The target was thioredoxin from Eubacteriales.

Target sequence: MAERIHAGDFDSKVLADGTFALVDFYSDSCVPCKRMSPVLAELEESYAGKLYVGKVNIAYEPELVEKYEVSSAPTLVFFKDGKEIQRLTGVQKKADLEKFISENV

Starting nanobody, with residues numbered sequentially along each chain: QVQLQESGGGLVQAGGSLRLSCAASGRTSNILFMGWFRQAPGKEREFVAAVIWPVDSTYNADSVKGRFTISRDNAKNTVSLQMNSLKPEDTAVYYCAALADLSTADGFRLYWGQGTQVTVSS

Co-folded model of the target and the binder:
């Protein structure tokens, strides 16, 4: 299950050199966001040791919402070696995410 | 659809205090958080403090911890920032910000006030 990330530990968990991360920005009121939970769990299992998977509740993280200019949920952001390399809004299929992941692992 | 109006900025000597206020109007029923950011000349905007609306809890940035206190008006969509022990490095434009879930179909939006200048002289 994707780990919940807070502003205080985001840099160390997501932005460290040598890290490839997928971060799901969600809210508790976002019904479509619930569809991403099983997809993220499958990716975390399939890419253990290669991909860090985490999630950010936008209602509780004003610093991260502002920093990453998140304006909708779900918003999925890939980070590699400390920088954003891809951003996808709305519900995403596992297969579409895996295409991008395979190009970066 | 949400308008934010800041007040209370100004010029103050180091060690002094100011109280900022921000009132939200328009479609305010679904605010998720409301708080303050600041931007000094030549620097990136930084978080200062916020009230997390669903749980009515507060967060402060480390740089202002123990000096600034954010509070929510019981009857209004208003937040206030009490700034004590002010330092020259607190000089910035202070922006009120609110995250509102205006519709579940449309997601959410971060709204900004016009900003209020705080200047702390040494």
């Amino acid at each position: 299950m994707a780990e919940r990330i807070h502003a205080g530990d985001f840099d160390s968990k997501v932005l460290a050199d040598g890290t490839f991360a997928l971060v799901d920005f969600y809210s508790d009121s976002c019904v479509p966001c619930k569809r991403m939970s099983p997809v993220l769990a499958e990716l975390e299992e399939s890419y253990a040791g290669k991909l860090y998977v985490g999630k950010v509740n936008i209602a509780y993280e004003p610093e991260l919402v502002e920093k990453y200019e998140v304006s909708s949920a779900p918003t999925l952001v890939f980070f590699k070696d400390g920088k954003e390399i891809q951003r996808l809004t709305g519900v995403q299929k596992k297969a579409d995410l895996e295409k991008f992941i395979s190009e970066n692992v | 659809q949400v308008q934010l109006q800041e007040s209370g900025g100004g010029l103050v000597q180091a060690g002094g205090s100011l109280r900022l206020s921000c009132a939200a109007s328009g479609r305010t029923s679904n605010i998720l958080f409301m708080g303050w950011f600041r931007q000094a000349p030549g620097k990136e905007r930084e978080f200062v403090a916020a009230v997390i609306w669903p749980v009515d809890s507060t967060y402060n940035a480390d740089s202002v911890k123990g000096r600034f206190t954010i509070s929510r008006d019981n009857a209004k969509n208003t937040v206030s920032l009490q700034m004590n022990s002010l330092k020259p490095e607190d000089t910035a434009v202070y922006y009120c910000a609110a995250l509102a879930d205006l519709s579940t179909a449309d997601g959410f939006r971060l709204y900004w006030g016009q900003g209020t200048q705080v200047t702390v002289s040494s």

All structures and binding outcomes here were predicted by computation, and none was measured in an experiment.

The first variant carried A50W in the binder's CDR2, where Ala50 lay against the target's Pro62. With this mutation, the target was predicted to find the binder a far looser partner. No reliable binding geometry emerged, which suggested that the space beside Pro62 could accommodate a methyl group but not an indole ring.

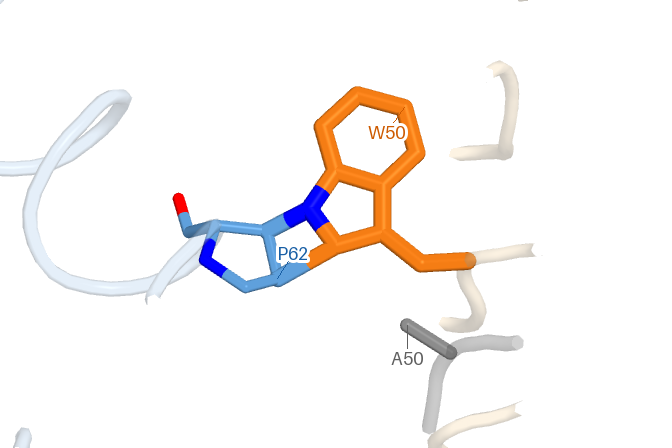
A50W beside the target's Pro62, with the old side chain in gray, the new one in orange and target residues in blue. In every panel, a dashed line is a polar contact in that particular model; the discussion ignores those that don't recur across predictions.

L99F altered a CDR3 leucine that touched the target's Ile58. Judged against the starting sequence, it conferred greatly improved predicted binding. Phe99 retained Ile58 and also reached Val65, so the broader ring probably covered this hydrophobic patch more completely. The variant became the parent sequence, on which further mutations were built.

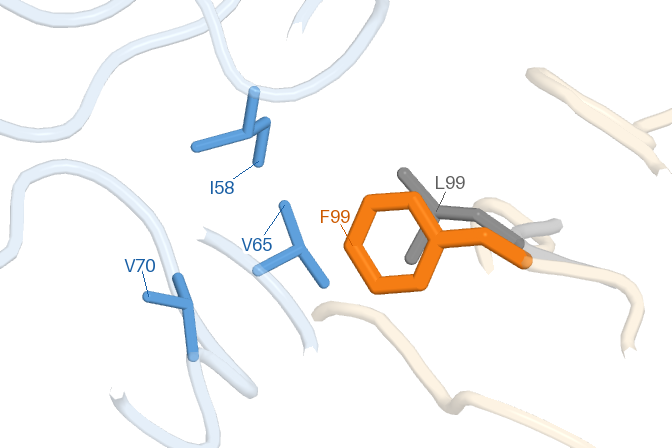
L99F with the target's Ile58, Val65 and Val70.

F33W enlarged the CDR1 phenylalanine that rested on the target's Pro62 and Val65. By prediction it was a wash, and Phe33 stayed. Trp33 kept both contacts, touched Ala59 and formed a hydrogen bond to the backbone of Ile58. The cost of removing water from the bonding groups may have offset that gain.

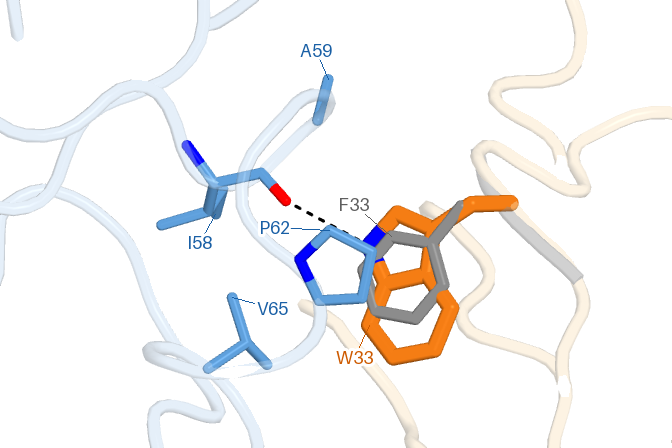
F33W with the target's Ile58, Ala59, Pro62 and Val65.

F108Y added a hydroxyl to Phe108 in CDR3, which contacted the target's Ser27, Ile58, Ser71, Ser72 and Ala73 and shared a backbone hydrogen bond with Ser71. Predicted engagement of the target waned sharply. The variant could not be placed with confidence; in this parent sequence, the loop may have held the ring where a hydroxyl was hard to accommodate.

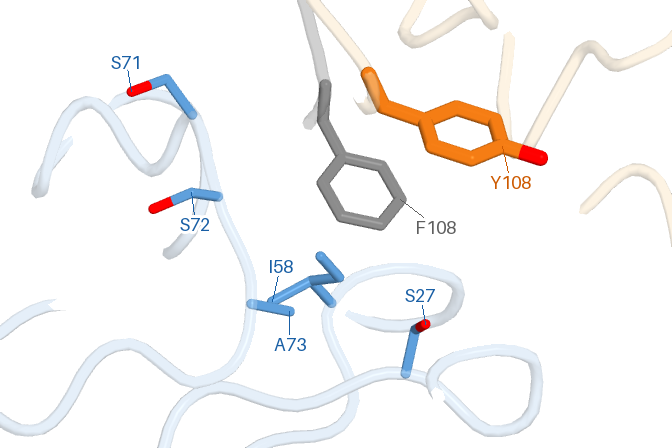
F108Y laid onto the earlier design's pose, with the target's Ser27, Ile58 and Ser71 to Ala73.

The next variant combined P54I in CDR2 with D106N in CDR3. Pro54 had only grazed the target's Tyr60, and Asp106 its Ser71. With both mutations, the target was expected to find the binder a tighter partner, and the pair entered the parent sequence. Ile54 settled against Tyr60, while Asn106 met Cys30 and Pro32 and formed a backbone hydrogen bond with Ala73. Better coverage of the tyrosine or removal of a charge could have helped, but neither mutation was tested alone.

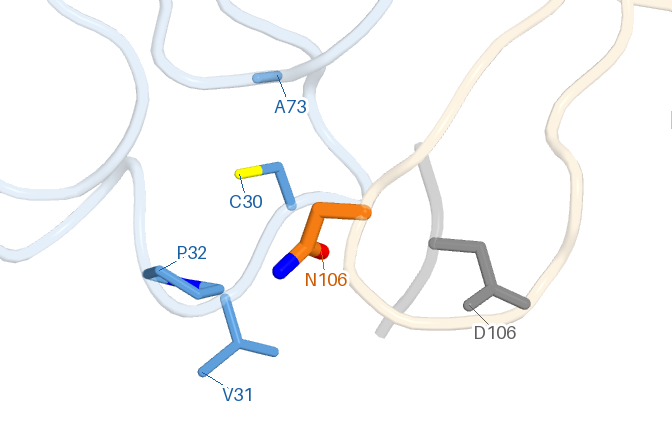
D106N, with the old binder laid onto the new pose, beside the target's Cys30, Val31, Pro32 and Ala73.

F99W enlarged the binder's ring lying across the target's Ile58 and Val65. Relative to the parent sequence, it conferred greatly diminished predicted binding. No credible complex was obtained. A site that favored phenylalanine over leucine apparently had too little room for two fused rings.

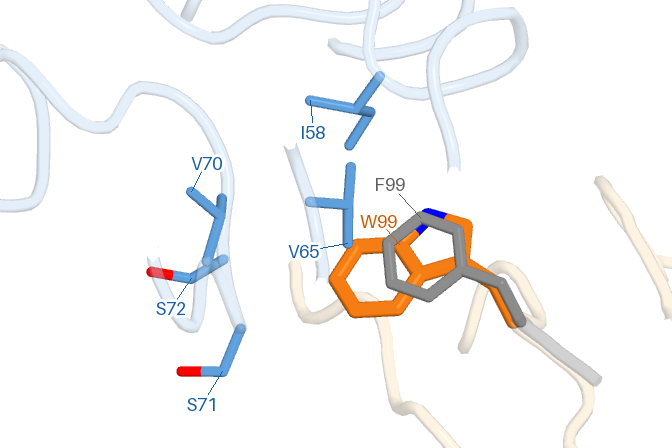
F99W with the target's Ile58, Val65 and Val70 to Ser72.

N106M replaced the binder's asparagine that touched Cys30 and Pro32 and bonded through its backbone to Ala73. The mutation was predicted to be neutral and was not retained. Met106 gave up those contacts and merely brushed the target's Ser71, suggesting that they contributed less than their appearance implied.

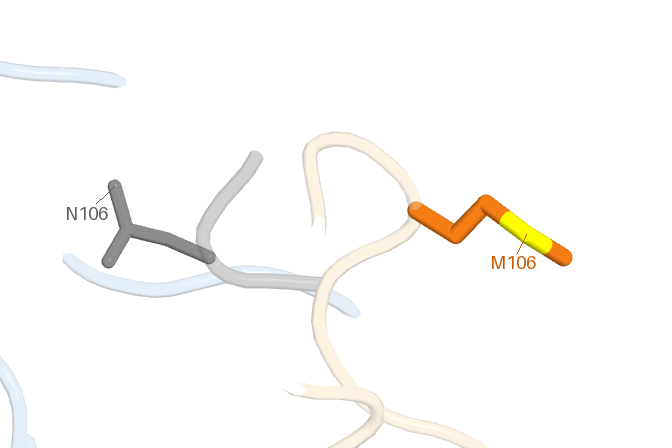
N106M, with the old binder laid onto the new pose and no target residue near enough to be drawn.

G107R placed a long, charged side chain on a CDR3 glycine that skimmed the target's Ser71 and Ser72. Predicted engagement intensified, and Arg107 joined the parent sequence. The contacts did not explain the gain: arginine touched the same serines just as lightly, while the binder's Asp101 lost its hydrogen bond to Ser29 and Phe108 lost contact with Ser27. Replacing glycine may have restricted the loop's flexibility.

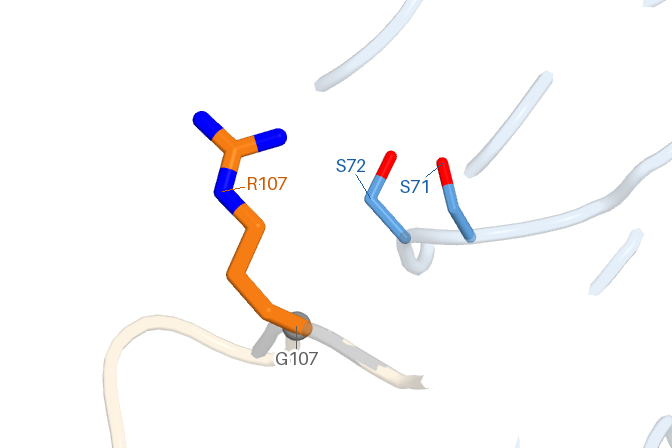
G107R beside the target's Ser71 and Ser72.

F33D and Y59K were introduced together. The binder's Phe33 covered Pro62 and Val65, whereas its Tyr59, in CDR2, had only marginal contact with the target's Tyr60. The target was predicted to find this variant a far looser partner. No dependable arrangement of the two proteins was found. A carboxylate would be poorly suited to the nonpolar surface under position 33, although the lysine could also have contributed.

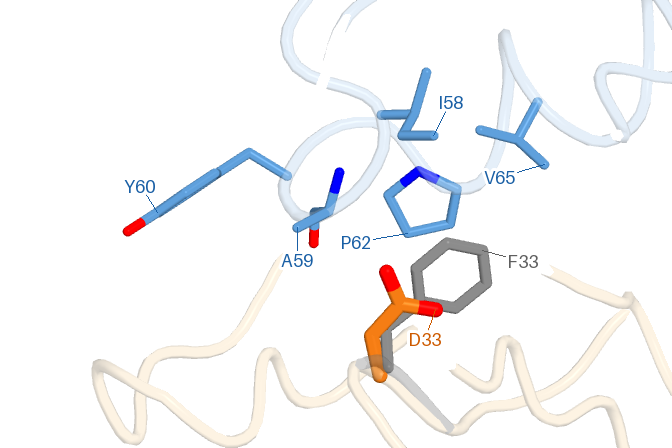
F33D laid onto the earlier design's pose, with the target's Ile58 to Tyr60, Pro62 and Val65.

Another variant paired I54W with the reversion F99L, altering the binder's contacts with Tyr60 and with Ile58 and Val65, respectively. Compared with the parent sequence, it conferred much weaker predicted binding. Trp54 made no lasting contact, and Leu99 held only Val65, although the binder's Tyr59 now touched Pro62. Reduced hydrophobic coverage at both sites was a plausible cause.

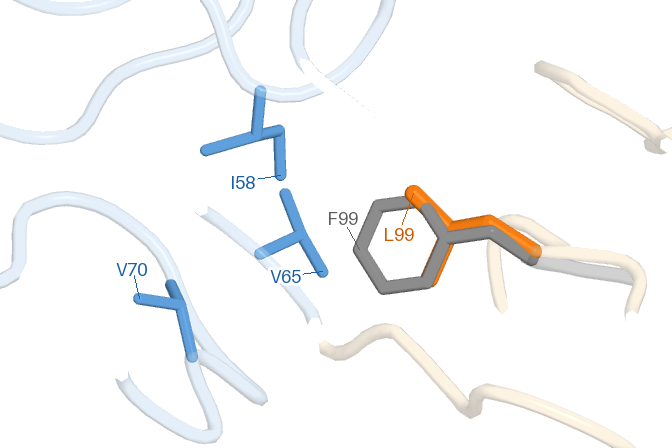
F99L with the target's Ile58, Val65 and Val70.

F33W was revisited in the parent sequence containing Arg107, where Phe33 still lay on the target's Pro62 and Val65. It was likely a wash in predicted binding. Tryptophan again added the Ala59 contact and the hydrogen bond to the Ile58 backbone, so either aromatic side chain seemed adequate.

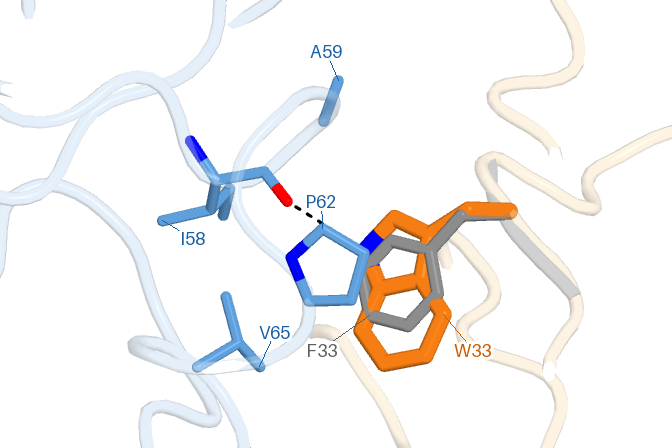
F33W in the later parent sequence, with the target's Ile58, Ala59, Pro62 and Val65.

N106M was also repeated, with Asn106 still contacting the target's Cys30, Pro32 and Ala73. Predicted engagement persisted essentially unchanged. This time methionine kept Pro32 and the backbone bond to Ala73, and the binder's Ala105 reached Ser29. A bond between backbones requires no particular side chain, which may have contributed to the tolerance.

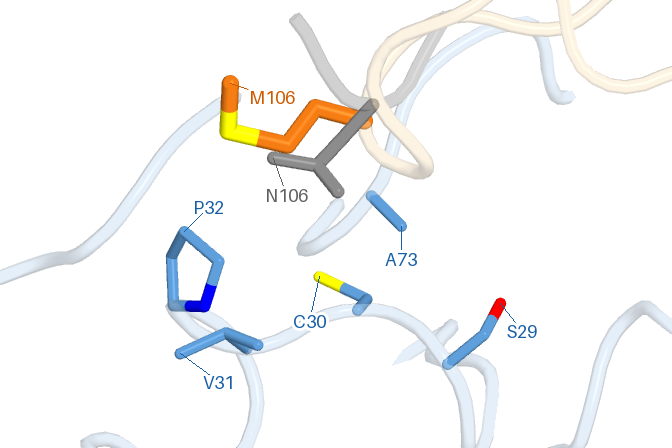
N106M with the target's Ser29 to Pro32 and Ala73.

N106Y and F108Y together changed the CDR3 residue beside the target's Cys30 and Pro32 and the one spanning Ile58 and Ser71 to Ala73. The target was expected to find the binder an equivalent partner, and neither mutation was kept. Both tyrosines preserved the existing contacts and backbone bonds, and Tyr108 added a hydrogen bond to Ser27. The loop apparently had room for both rings but drew no net benefit.

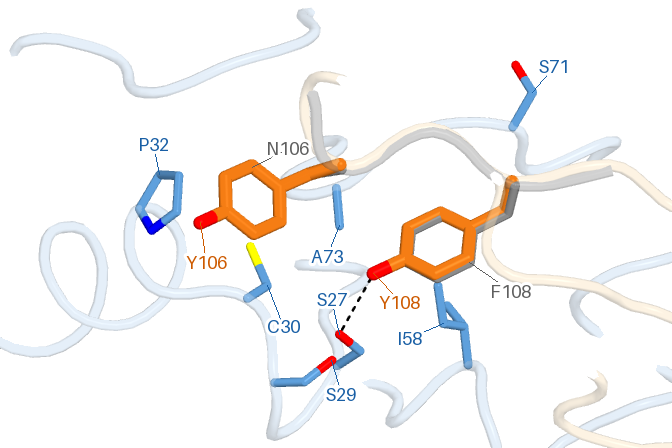
N106Y and F108Y with the target's Ser27, Ser29, Cys30, Pro32, Ile58, Ser71 and Ala73.

N106H put an imidazole in place of the binder's amide beside Cys30 and Pro32. Judged against the parent sequence, it conferred no appreciable change in predicted binding. His106 reproduced both contacts and the backbone bond to Ala73, consistent with a position that accepted varied uncharged side chains.

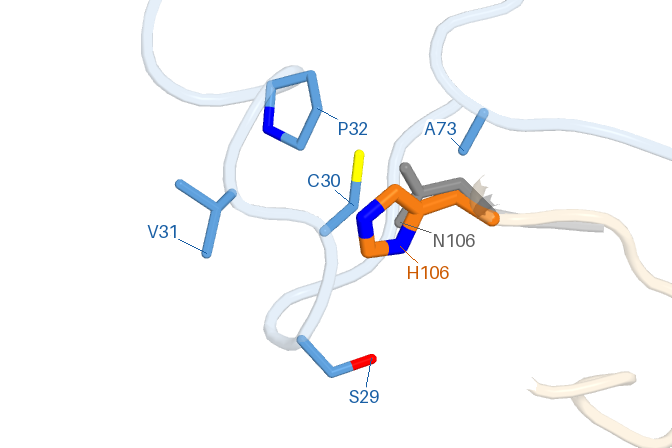
N106H with the target's Ser29 to Pro32 and Ala73.

S29D was combined with F99L. The binder's Ser29, in CDR1, had no persistent contact with the target, while Phe99 bridged Ile58 and Val65. The pair was a predicted setback. Asp29 remained unengaged, and Leu99 again lost Ile58. New contacts from the binder's Tyr59 to Pro62 and Glu63, and a restored hydrogen bond from Asp101 to the target's Ser29, did not compensate. The earlier gain from L99F made the reversion the likelier cause.

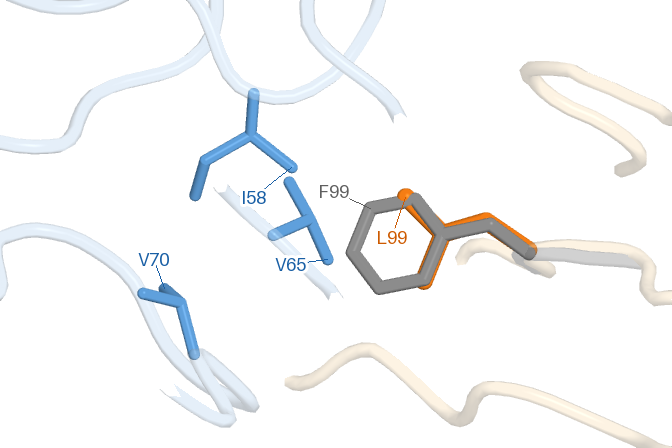
F99L with the target's Ile58, Val65 and Val70.

F108Y was then tested alone in the current parent sequence, where Phe108 lay against the target's Ile58 and Ser71 to Ala73. Predicted engagement held steady, so phenylalanine stayed. Tyr108 kept these contacts and formed a hydrogen bond to Ser27. The contrast with its earlier large penalty suggested that the intervening mutations at positions 54, 106 and 107 had, singly or together, made room for the hydroxyl.

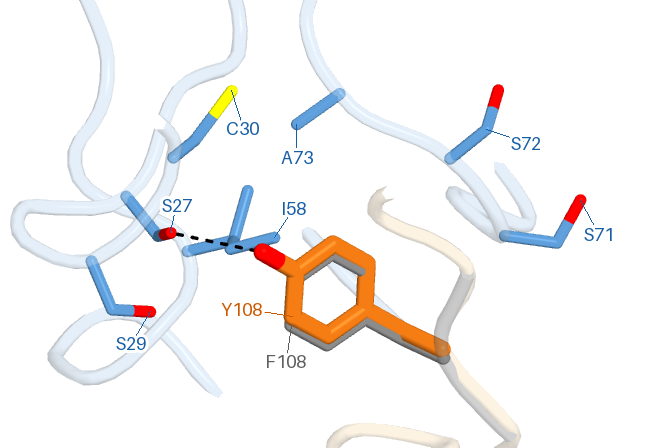
F108Y with the target's Ser27, Ser29, Cys30, Ile58 and Ser71 to Ala73.

F33V substituted a small branched side chain for the ring over the target's Pro62 and Val65. The target was predicted to find this binder a far looser partner. Val33 touched Ala59 and Pro62 but missed Val65, and the binder's Ala50 lost its contact with Pro62. Hydrophobicity alone seemed insufficient without the reach of an aromatic ring.

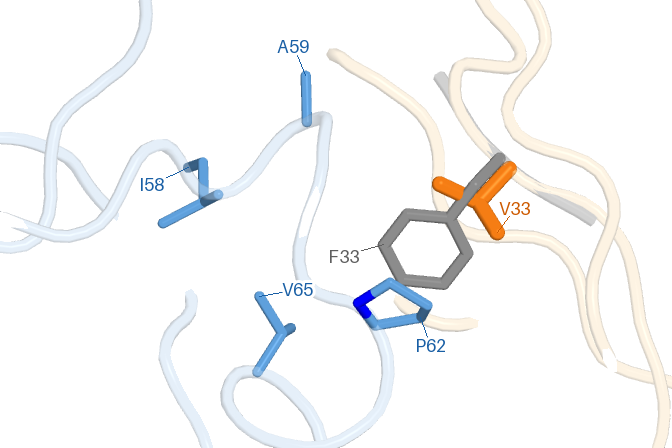
F33V with the target's Ile58, Ala59, Pro62 and Val65.

F33R exchanged the same ring on Pro62 and Val65 for a long, positively charged side chain. Against the parent sequence, it conferred severely diminished predicted binding. No convincing bound structure resulted. Arginine had ample length, but burying its charge on this nonpolar surface was probably costly.

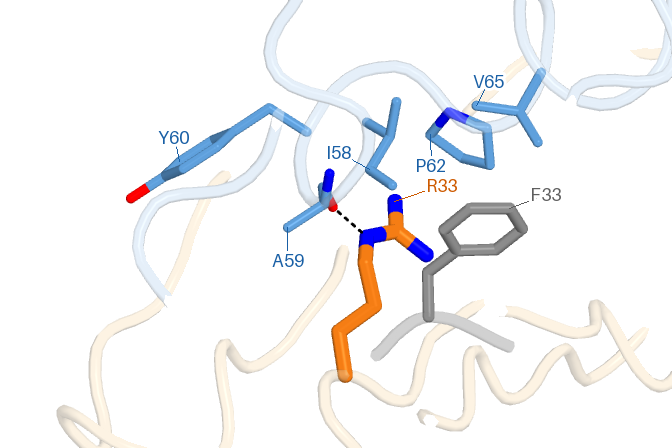
F33R with the target's Ile58 to Tyr60, Pro62 and Val65.

The best design carried P54I, L99F, D106N and G107R. Its interface was modelled with confidence, and its predicted binding far exceeded that of the starting nanobody.

Final sequence: QVQLQESGGGLVQAGGSLRLSCAASGRTSNILFMGWFRQAPGKEREFVAAVIWIVDSTYNADSVKGRFTISRDNAKNTVSLQMNSLKPEDTAVYYCAAFADLSTANRFRLYWGQGTQVTVSS

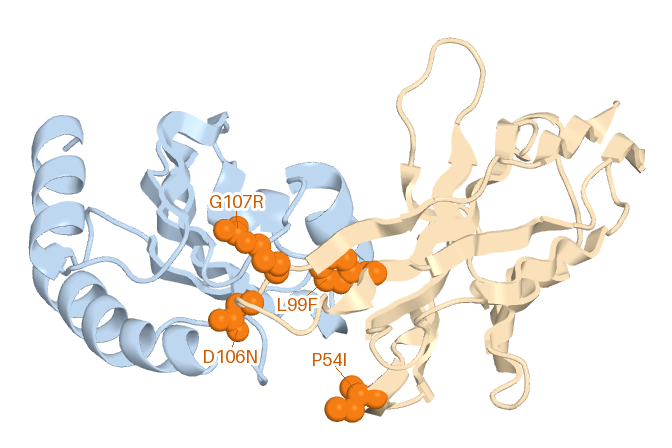
The final complex, with the target in pale blue, the binder in pale orange and side chains that differ from the start as orange spheres.

The predictions favored closely fitted nonpolar side chains over the target's helical surface from Ile58 to Val65. Binder position 99 was best served by phenylalanine, spanning Ile58 and Val65, and position 33 by phenylalanine or tryptophan over Pro62 and Val65. Small Ala50 suited Pro62, and Ile52, Ile54 and Val55 covered Tyr60. The binder's Phe37, Leu110 and Trp112 surrounded Glu66, which formed a salt bridge with Arg45, although these positions went untested.

Along the target's Ser71 to Ala73 loop, the favored binder had phenylalanine at 108, arginine rather than glycine at 107, and any of asparagine, methionine, histidine or tyrosine at 106. The predictions argued against tryptophan at 50 or 99, a small or charged residue at 33, and a return to leucine at 99. Tyrosine at 108 was tolerated only in the later parent sequence, and added side-chain hydrogen bonds at 33 and 108 brought no predicted gain.